# Mutating a minibinder against a CAP domain-containing protein

The target was a CAP domain-containing protein, and the sequence used may represent a single domain of it: MPSASSRATSRAVPAPPPASSGGPGRAGGPRTTSGTRTSDRTGSGQVNAEAERWSLQLLNEERAKVGLPPVAQKEDLSRFARRWAEVMRRTSFHHSGSERDHLVRHRRTGTSENIVWWSDAGLSAEQAARTLQEMWRKSPGHYRNQTTREWTEVGVGLYHDSSGWWGVHVFSNG

The site combined strands bearing target V116, W117 and W118, a loop with F93 and H95, and a largely helical stretch from M135 to H142. It offered aromatic and aliphatic side chains alongside charged ones, including target R100, D120 and K138.

The starting design, a helical minibinder of 65 residues, had no reliable placement on the target: MEELIKKIAEIAEKEDKKYRESGDYSEDAQDDEQYLDMTLMSYEKGDYKQAKKMFENYEKSIASR

Co-folded model of the target and the binder:
């Protein structure tokens, strides 16, 4: 009677069905020129590459603990994740929904998304990544996204300003 | 604050039970779960301002439907 094995699957977060809402390049960041940070049209803080590297490492450490291969970071997914973290900072804490539908292309059939916000702006990049990952790990739905065998790709975006740290993982199966 | 957290925990358990029994996991249900999970986790860490904001987001999500 192997009935006990099915209980954990009710919280799985499969890829939402994508829709063709946006074309590639719509969020198009034109190439930047000299002029450094003042030419950044957002102007309100920044993504943090060190924190993003920690976040990816910690994600793949969690996957290894449960016997899963690592997910590969993909630039188009990370570009979206970074922008979505900034969007949430500017608007509200909410999932991207159909705004990520354009990411379903090539061999991908779907995506899923983890978001998180932590208000302590004083954390270092490593501290922030570890804090955000712990919040996801302790949440069954978020952890299920991170440990779904179907996902093979991830985008990572961590945005930091005086409001704290905003984190996004976008998973896909391409 | 304790009364709010007890209410939130009861709501979260009710939503989790709904998932387990239905097997249907919509985008709206995922959003609601995340707001409630973040509320409880923020409260556990002592960040009551964030806990309140996440619960307000849950309430707005429910009211918009």
């Amino acid at each position: 009677m192997p009935s006990a094995s099915s209980r954990a699957t009710s919280r799985a977060v499969p890829a939402p069905p994508p829709a063709s809402s946006g074309g590639p390049g719509r969020a198009g960041g034109p190439r930047t020129t000299s002029g450094t940070r003042t030419s950044d049209r957002t102007g309100s803080g920044q993504v943090n590459a060190e924190a993003e590297r920690w976040s990816l490492q910690l994600l793949n450490e969690e996957r290894a603990k449960v016997g899963l291969p690592p997910v590969a970071q993909k630039e188009d997914l990370s570009r979206f994740a970074r922008r979505w973290a900034e969007v949430m900072r500017r608007t509200s804490f909410h999932h991207s929904g159909s705004e990520r539908d354009h990411l379903v292309r090539h061999r991908r059939t779907g995506t899923s998304e983890n978001i998180v916000w932590w208000s302590d702006a004083g954390l270092s990049a490593e501290q922030a990544a570890r804090t955000l990952q712990e919040m996801w790990r302790k949440s069954p739905g978020h952890y299920r996204n991170q440990t779904t065998r179907e996902w093979t790709e991830v985008g990572v975006g961590l945005y930091h300003d005086s409001s704290g740290w905003w984190g996004v993982h976008v998973f896909s199966n391409g | 604050m304790e009364e709010l957290i007890k209410k939130i925990a009861e709501i979260a358990e009710k939503e989790d039970k709904k998932y387990r029994e239905s097997g249907d996991y919509s985008e709206d249900a995922q959003d609601d779960e995340q707001y409630l999970d973040m509320t409880l986790m923020s409260y556990e860490k002592g960040d009551y301002k964030q806990a309140k904001k996440m619960f307000e987001n849950y309430e707005k999500s429910i009211a918009s439907r």

All structures and binding outcomes here were predicted by computer, and none was measured. Each mutant was made from the baseline, the best design up to that point, and compared with it. Mutations always refer to the binder.

## 1. E44→D

E44→D left predicted binding about the same. The shorter side chain in helix 2 kept its negative charge but only grazed target K138, with no salt bridge. The starting design remained the baseline.

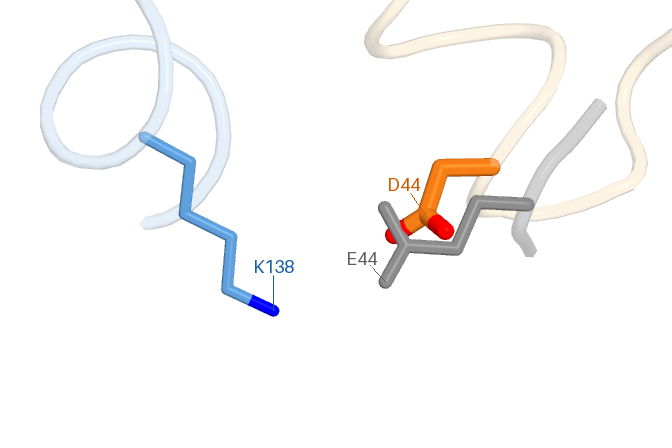
E44→D is shown with target K138, with the old side chain in gray, the new one in orange and the target in blue. Here and below, any dashes link polar atoms that lie close in one sampled model; some don't hold up in repeat predictions, and the text doesn't count them.

## 2. K45→E

The calculation neither favored nor disfavored K45→E. The glutamate, also in helix 2, rested against target W118, but reversing the charge brought no evident benefit and was not kept.

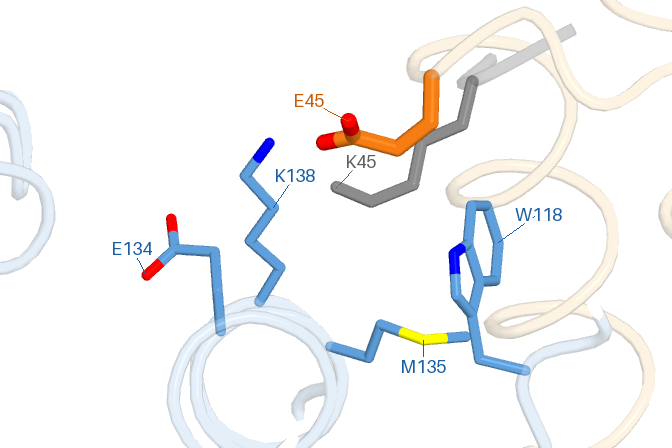
K45→E is shown with target W118, E134, M135 and K138.

## 3. D31→Y/M54→I/N57→D

By the model, D31→Y/M54→I/N57→D was about as likely to bind as the baseline. Y31 in helix 2 lay against target F93 and H94. In helix 3, I54 met target W117, while D57 found no lasting partner. These plausible contacts were not enough to displace the starting design.

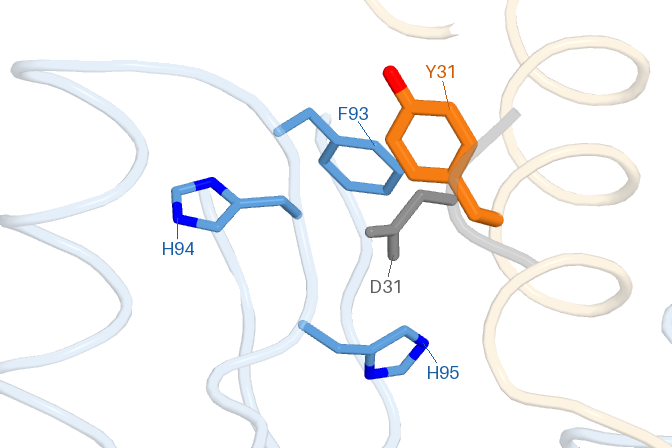
D31→Y is shown with target F93, H94 and H95.

## 4. I5→V

I5→V was predicted to boost binding and became the baseline. Valine is a carbon smaller than isoleucine, and this helix 1 residue made no consistent contact with the target, so the contacts did not explain the gain.

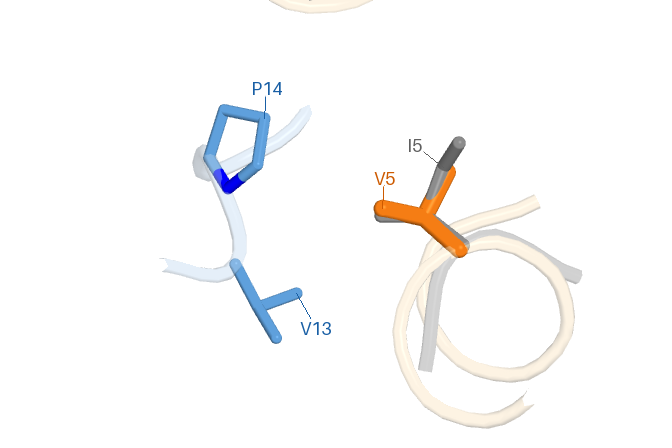
I5→V is shown with target V13 and P14, with the old binder overlaid on the new pose.

## 5. A12→D

A12→D was disfavored by the calculation and dropped. The alanine in helix 1 had no regular target partner, yet with aspartate the binder could no longer be placed reliably. Aspartate suits helices less well than alanine and may have unsettled the fold.

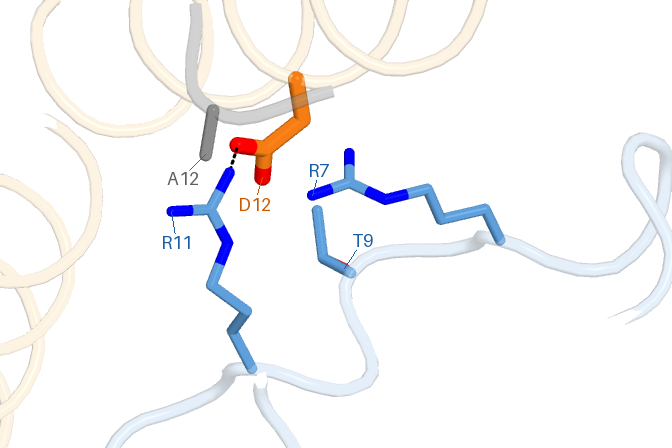
A12→D is shown with target R7, T9 and R11.

## 6. D16→F

The D16→F mutant was expected to be a much stronger binder. Aspartate in helix 1 had not engaged the target, whereas phenylalanine leaned on target K138, whose long hydrocarbon stem can suit an aromatic ring.

The pose also moved. Binder Q30 gained packing and a hydrogen bond with target H142, and binder Q34 reached target V116, although binder M38 left target F93. The gain may have owed as much to this reseating as to the ring itself. F16 joined V5 in the baseline.

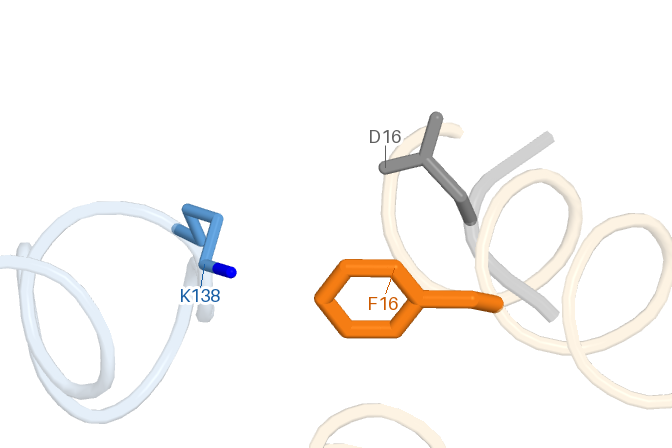
D16→F is shown with target K138, with the old binder overlaid on the new pose.

## 7. E27→K/Q30→R/D31→N

E27→K/Q30→R/D31→N was predicted to diminish binding sharply and was discarded. In a shifted pose, K27 still touched target H95 but lacked the glutamate's salt bridge to target R100. R30 stayed against target G141 and H142, trading the hydrogen bond to H142 for one to the backbone of target E113. N31, like the aspartate, made only glancing contact.

Making helix 2 more positive near a target arginine was a plausible cause, though no mutation was tested alone.

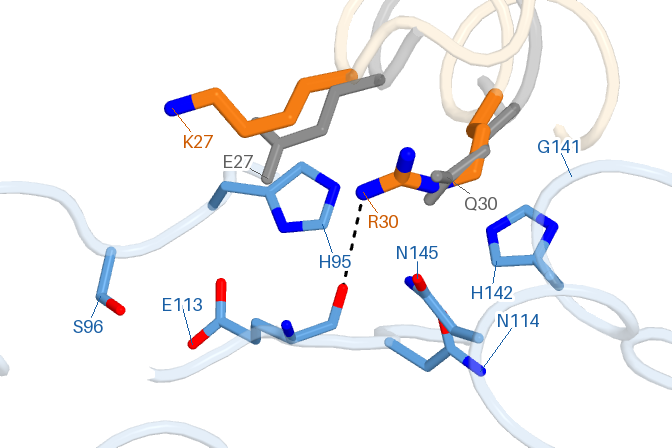
Q30→R and E27→K are shown with target residues including H95, E113, G141 and H142.

## 8. S42→H

With S42→H, the design was far less likely to bind, by the model. Serine in helix 2 had merely brushed target W118, while histidine pressed against it and hydrogen-bonded to target S119. However, the pose moved and binder Q50 lost its own bond to that serine. The larger residue apparently displaced a better arrangement, and S42 stayed.

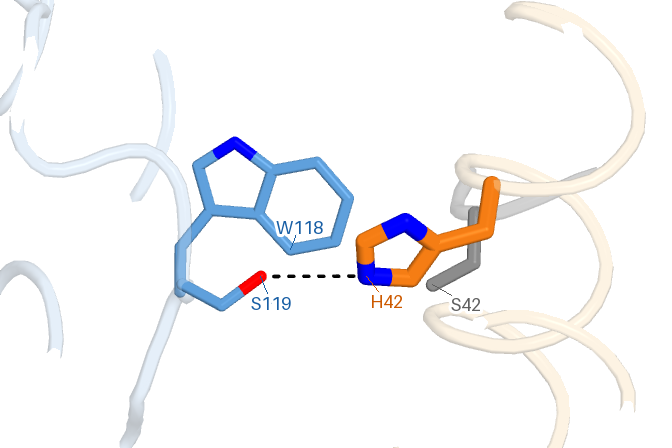
S42→H is shown with target W118 and S119.

## 9. E33→R

The calculation strongly disfavored E33→R. The glutamate in helix 2 had nestled against target S139 and hydrogen-bonded to it, whereas the mutant had no dependable pose. Arginine cannot replace a carboxylate as a hydrogen-bond acceptor, and nearby target K138 may have repelled it. E33 was retained.

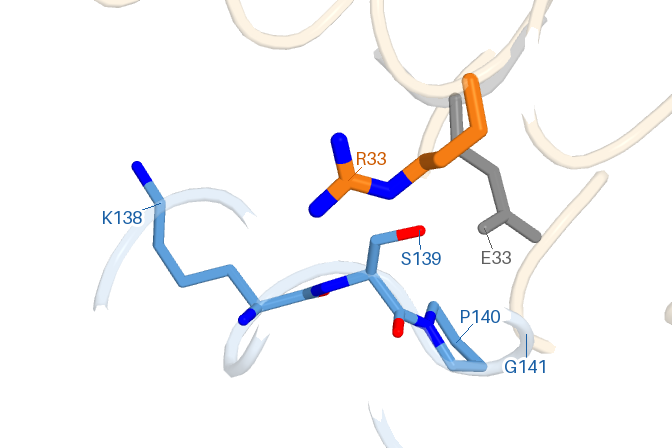
E33→R is shown with target K138, S139, P140 and G141.

## 10. D28→K

D28→K was expected to give a weaker binder and was set aside. The pose shifted, but neither residue at this helix 2 position held a target contact, so any effect of the charge reversal was presumably indirect.

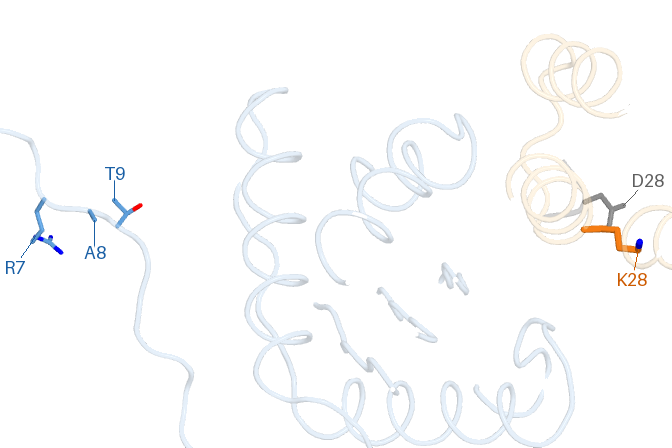
D28→K is shown with target R7, A8 and T9.

## 11. R20→D

R20→D was predicted to diminish binding greatly. The long arginine in helix 1 had rested on target P140, which the short aspartate scarcely reached. The binder also moved, bringing its E27 near the like charge of target E113. Lost reach and added repulsion may both have contributed, and the baseline kept R20.

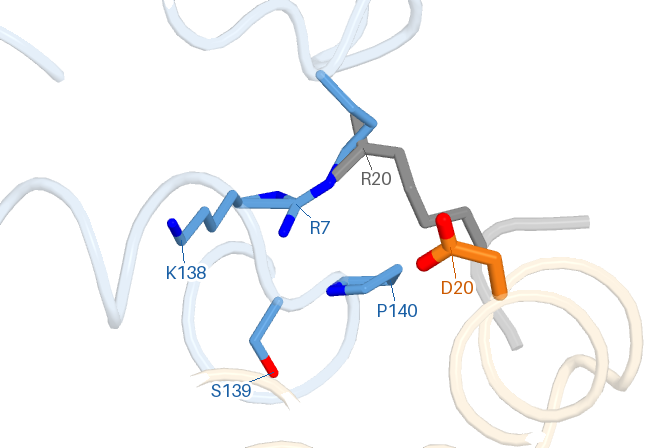
R20→D is shown with target R7, K138, S139 and P140.

## 12. Q34→W

Q34→W made binding much less likely, by the model, and was rejected. Glutamine in helix 2 had sat against target F93, V116 and H142, hydrogen-bonding to H142 and the backbone of I115. Tryptophan kept all but the H142 bond and also reached target M135 and S139.

As the pose adjusted, binder Y35 gained a hydrogen bond to the backbone of target F93. But binder E33 lost its bond to target S139, binder D37 its salt bridge to target K138, and binder M38 its packing with target W118. The bulky ring seemingly wedged its neighbors away from their partners.

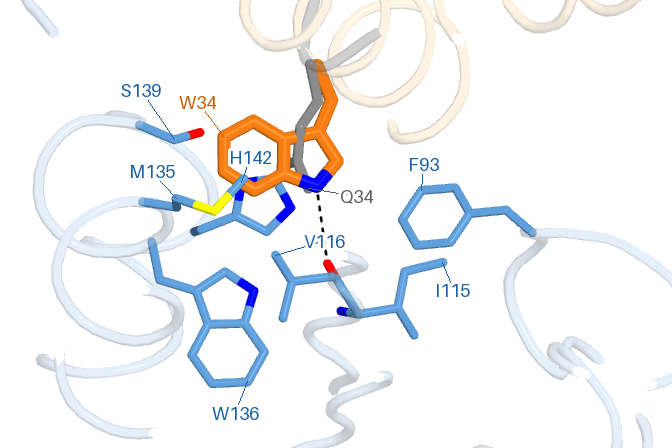
Q34→W is shown with target residues including F93, V116, M135 and H142, with the old binder overlaid on the new pose.

## 13. M54→L

M54→L was heavily disfavored by the calculation. Both side chains reached target W117 from helix 3, but with leucine the pose shifted. Binder Q34 lost its hold on target I115 and V116, and binder M38 left target W118. Flexible, unbranched methionine perhaps fitted this pose better, and it was kept. The earlier neutral mutant containing isoleucine offered little comparison, since it had other mutations and an unreliably placed baseline.

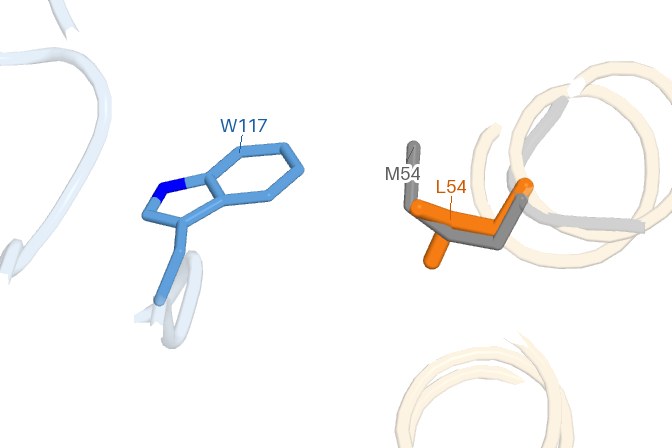
M54→L is shown with target W117, with the old binder overlaid on the new pose.

## 14. R20→K/D32→F/S61→Q

The R20→K/D32→F/S61→Q mutant was expected to be a far weaker binder and was not kept. It adopted a different pose, in which K20 preserved the positive charge but lost the contact with target P140. Position 32 in helix 2 remained without a partner, and Q61 in helix 3 only skimmed target F93 and H94. This fitted a need for arginine's shape at position 20, although the mutations' effects could not be separated.

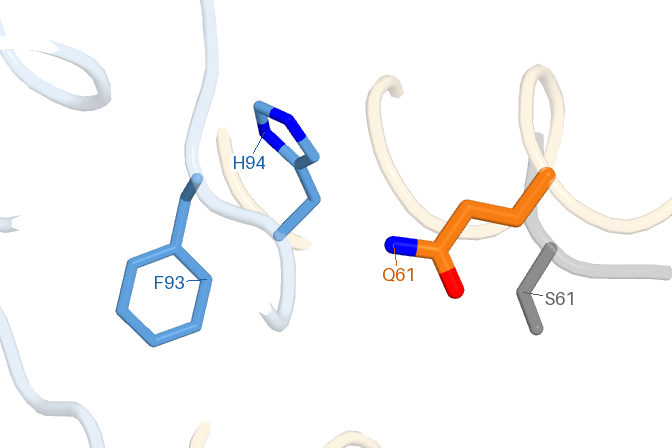
S61→Q is shown with target F93 and H94, with the old binder overlaid on the new pose.

## 15. Q34→I

Q34→I was favored by the calculation and entered the baseline. In a shifted pose, isoleucine gave up the hydrogen bonds to target I115 and H142, kept the packing with F93, V116 and H142, and added M135. Taken with the tryptophan result, this suggested that the largely nonpolar patch preferred a hydrophobic side chain of moderate size.

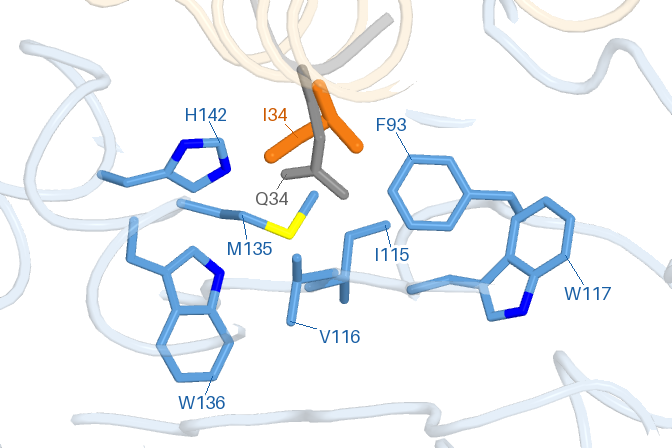
Q34→I is shown with target residues including F93, V116, M135 and H142.

## 16. F16→L/D31→V/S61→I

F16→L/D31→V/S61→I was predicted to boost binding and was carried forward. V31 lost the aspartate's hydrogen bond to target H95 but stayed against F93, plausibly a better neighbor for a nonpolar residue. Position 61 still had no lasting target contact.

L16 gave up the contact with target K138, and in the shifted pose binder R20 lay against that lysine despite their like charges. Binder Q30 parted from target G141. The contacts offered no clear explanation, and no single mutation could be credited.

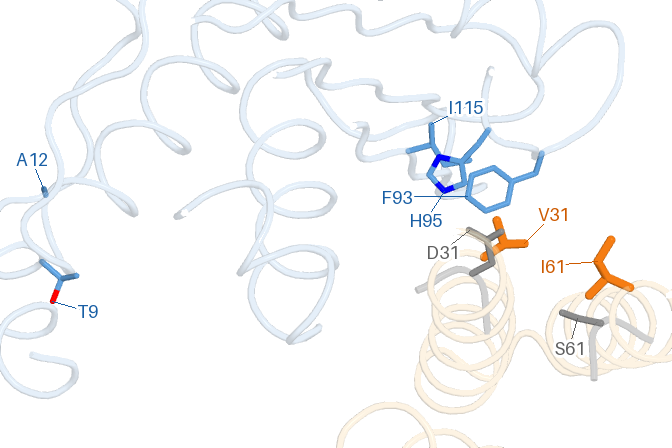
D31→V and S61→I are shown with target T9, A12, F93, H95 and I115.

## The final design and the target's preferences

The best design carried I5→V/D16→L/D31→V/Q34→I/S61→I. It had a confidently modelled interface and was expected to be a far stronger binder than the start.

Final sequence: MEELVKKIAEIAEKELKKYRESGDYSEDAQVDEIYLDMTLMSYEKGDYKQAKKMFENYEKIIASR

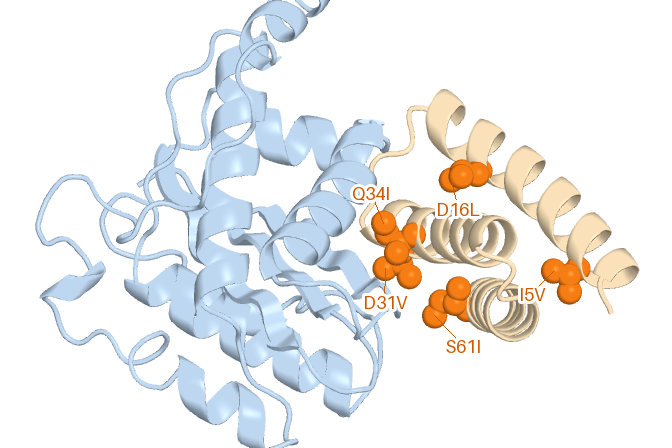
The whole final complex is shown with the target in pale blue, the binder in pale orange and the side chains that differ from the start as orange spheres.

The predictions favored an interface carried by binder helix 2, with a hydrophobic center. Binder V31, I34 and Y35 gathered on target F93, while binder Q30 and I34 met target H142. Binder M38, M41 and, from helix 3, M54 covered the patch formed by target W117, W118 and M135. Binder R20 and Y25 rested on target P140.

Around this center, the model favored matched polar groups: acidic binder E27 and D37 opposite target R100 and K138, basic binder K45 opposite target D120, and hydrogen bonds from binder E33 and Q50 to target S139 and S119.

The predictions argued against extra bulk at binder positions 34 and 42, leucine at 54, aspartate at 12 or 20, and swapping the acidic residues early in helix 2 for basic ones. They favored moderately sized nonpolar side chains at the center that left the surrounding contacts in place.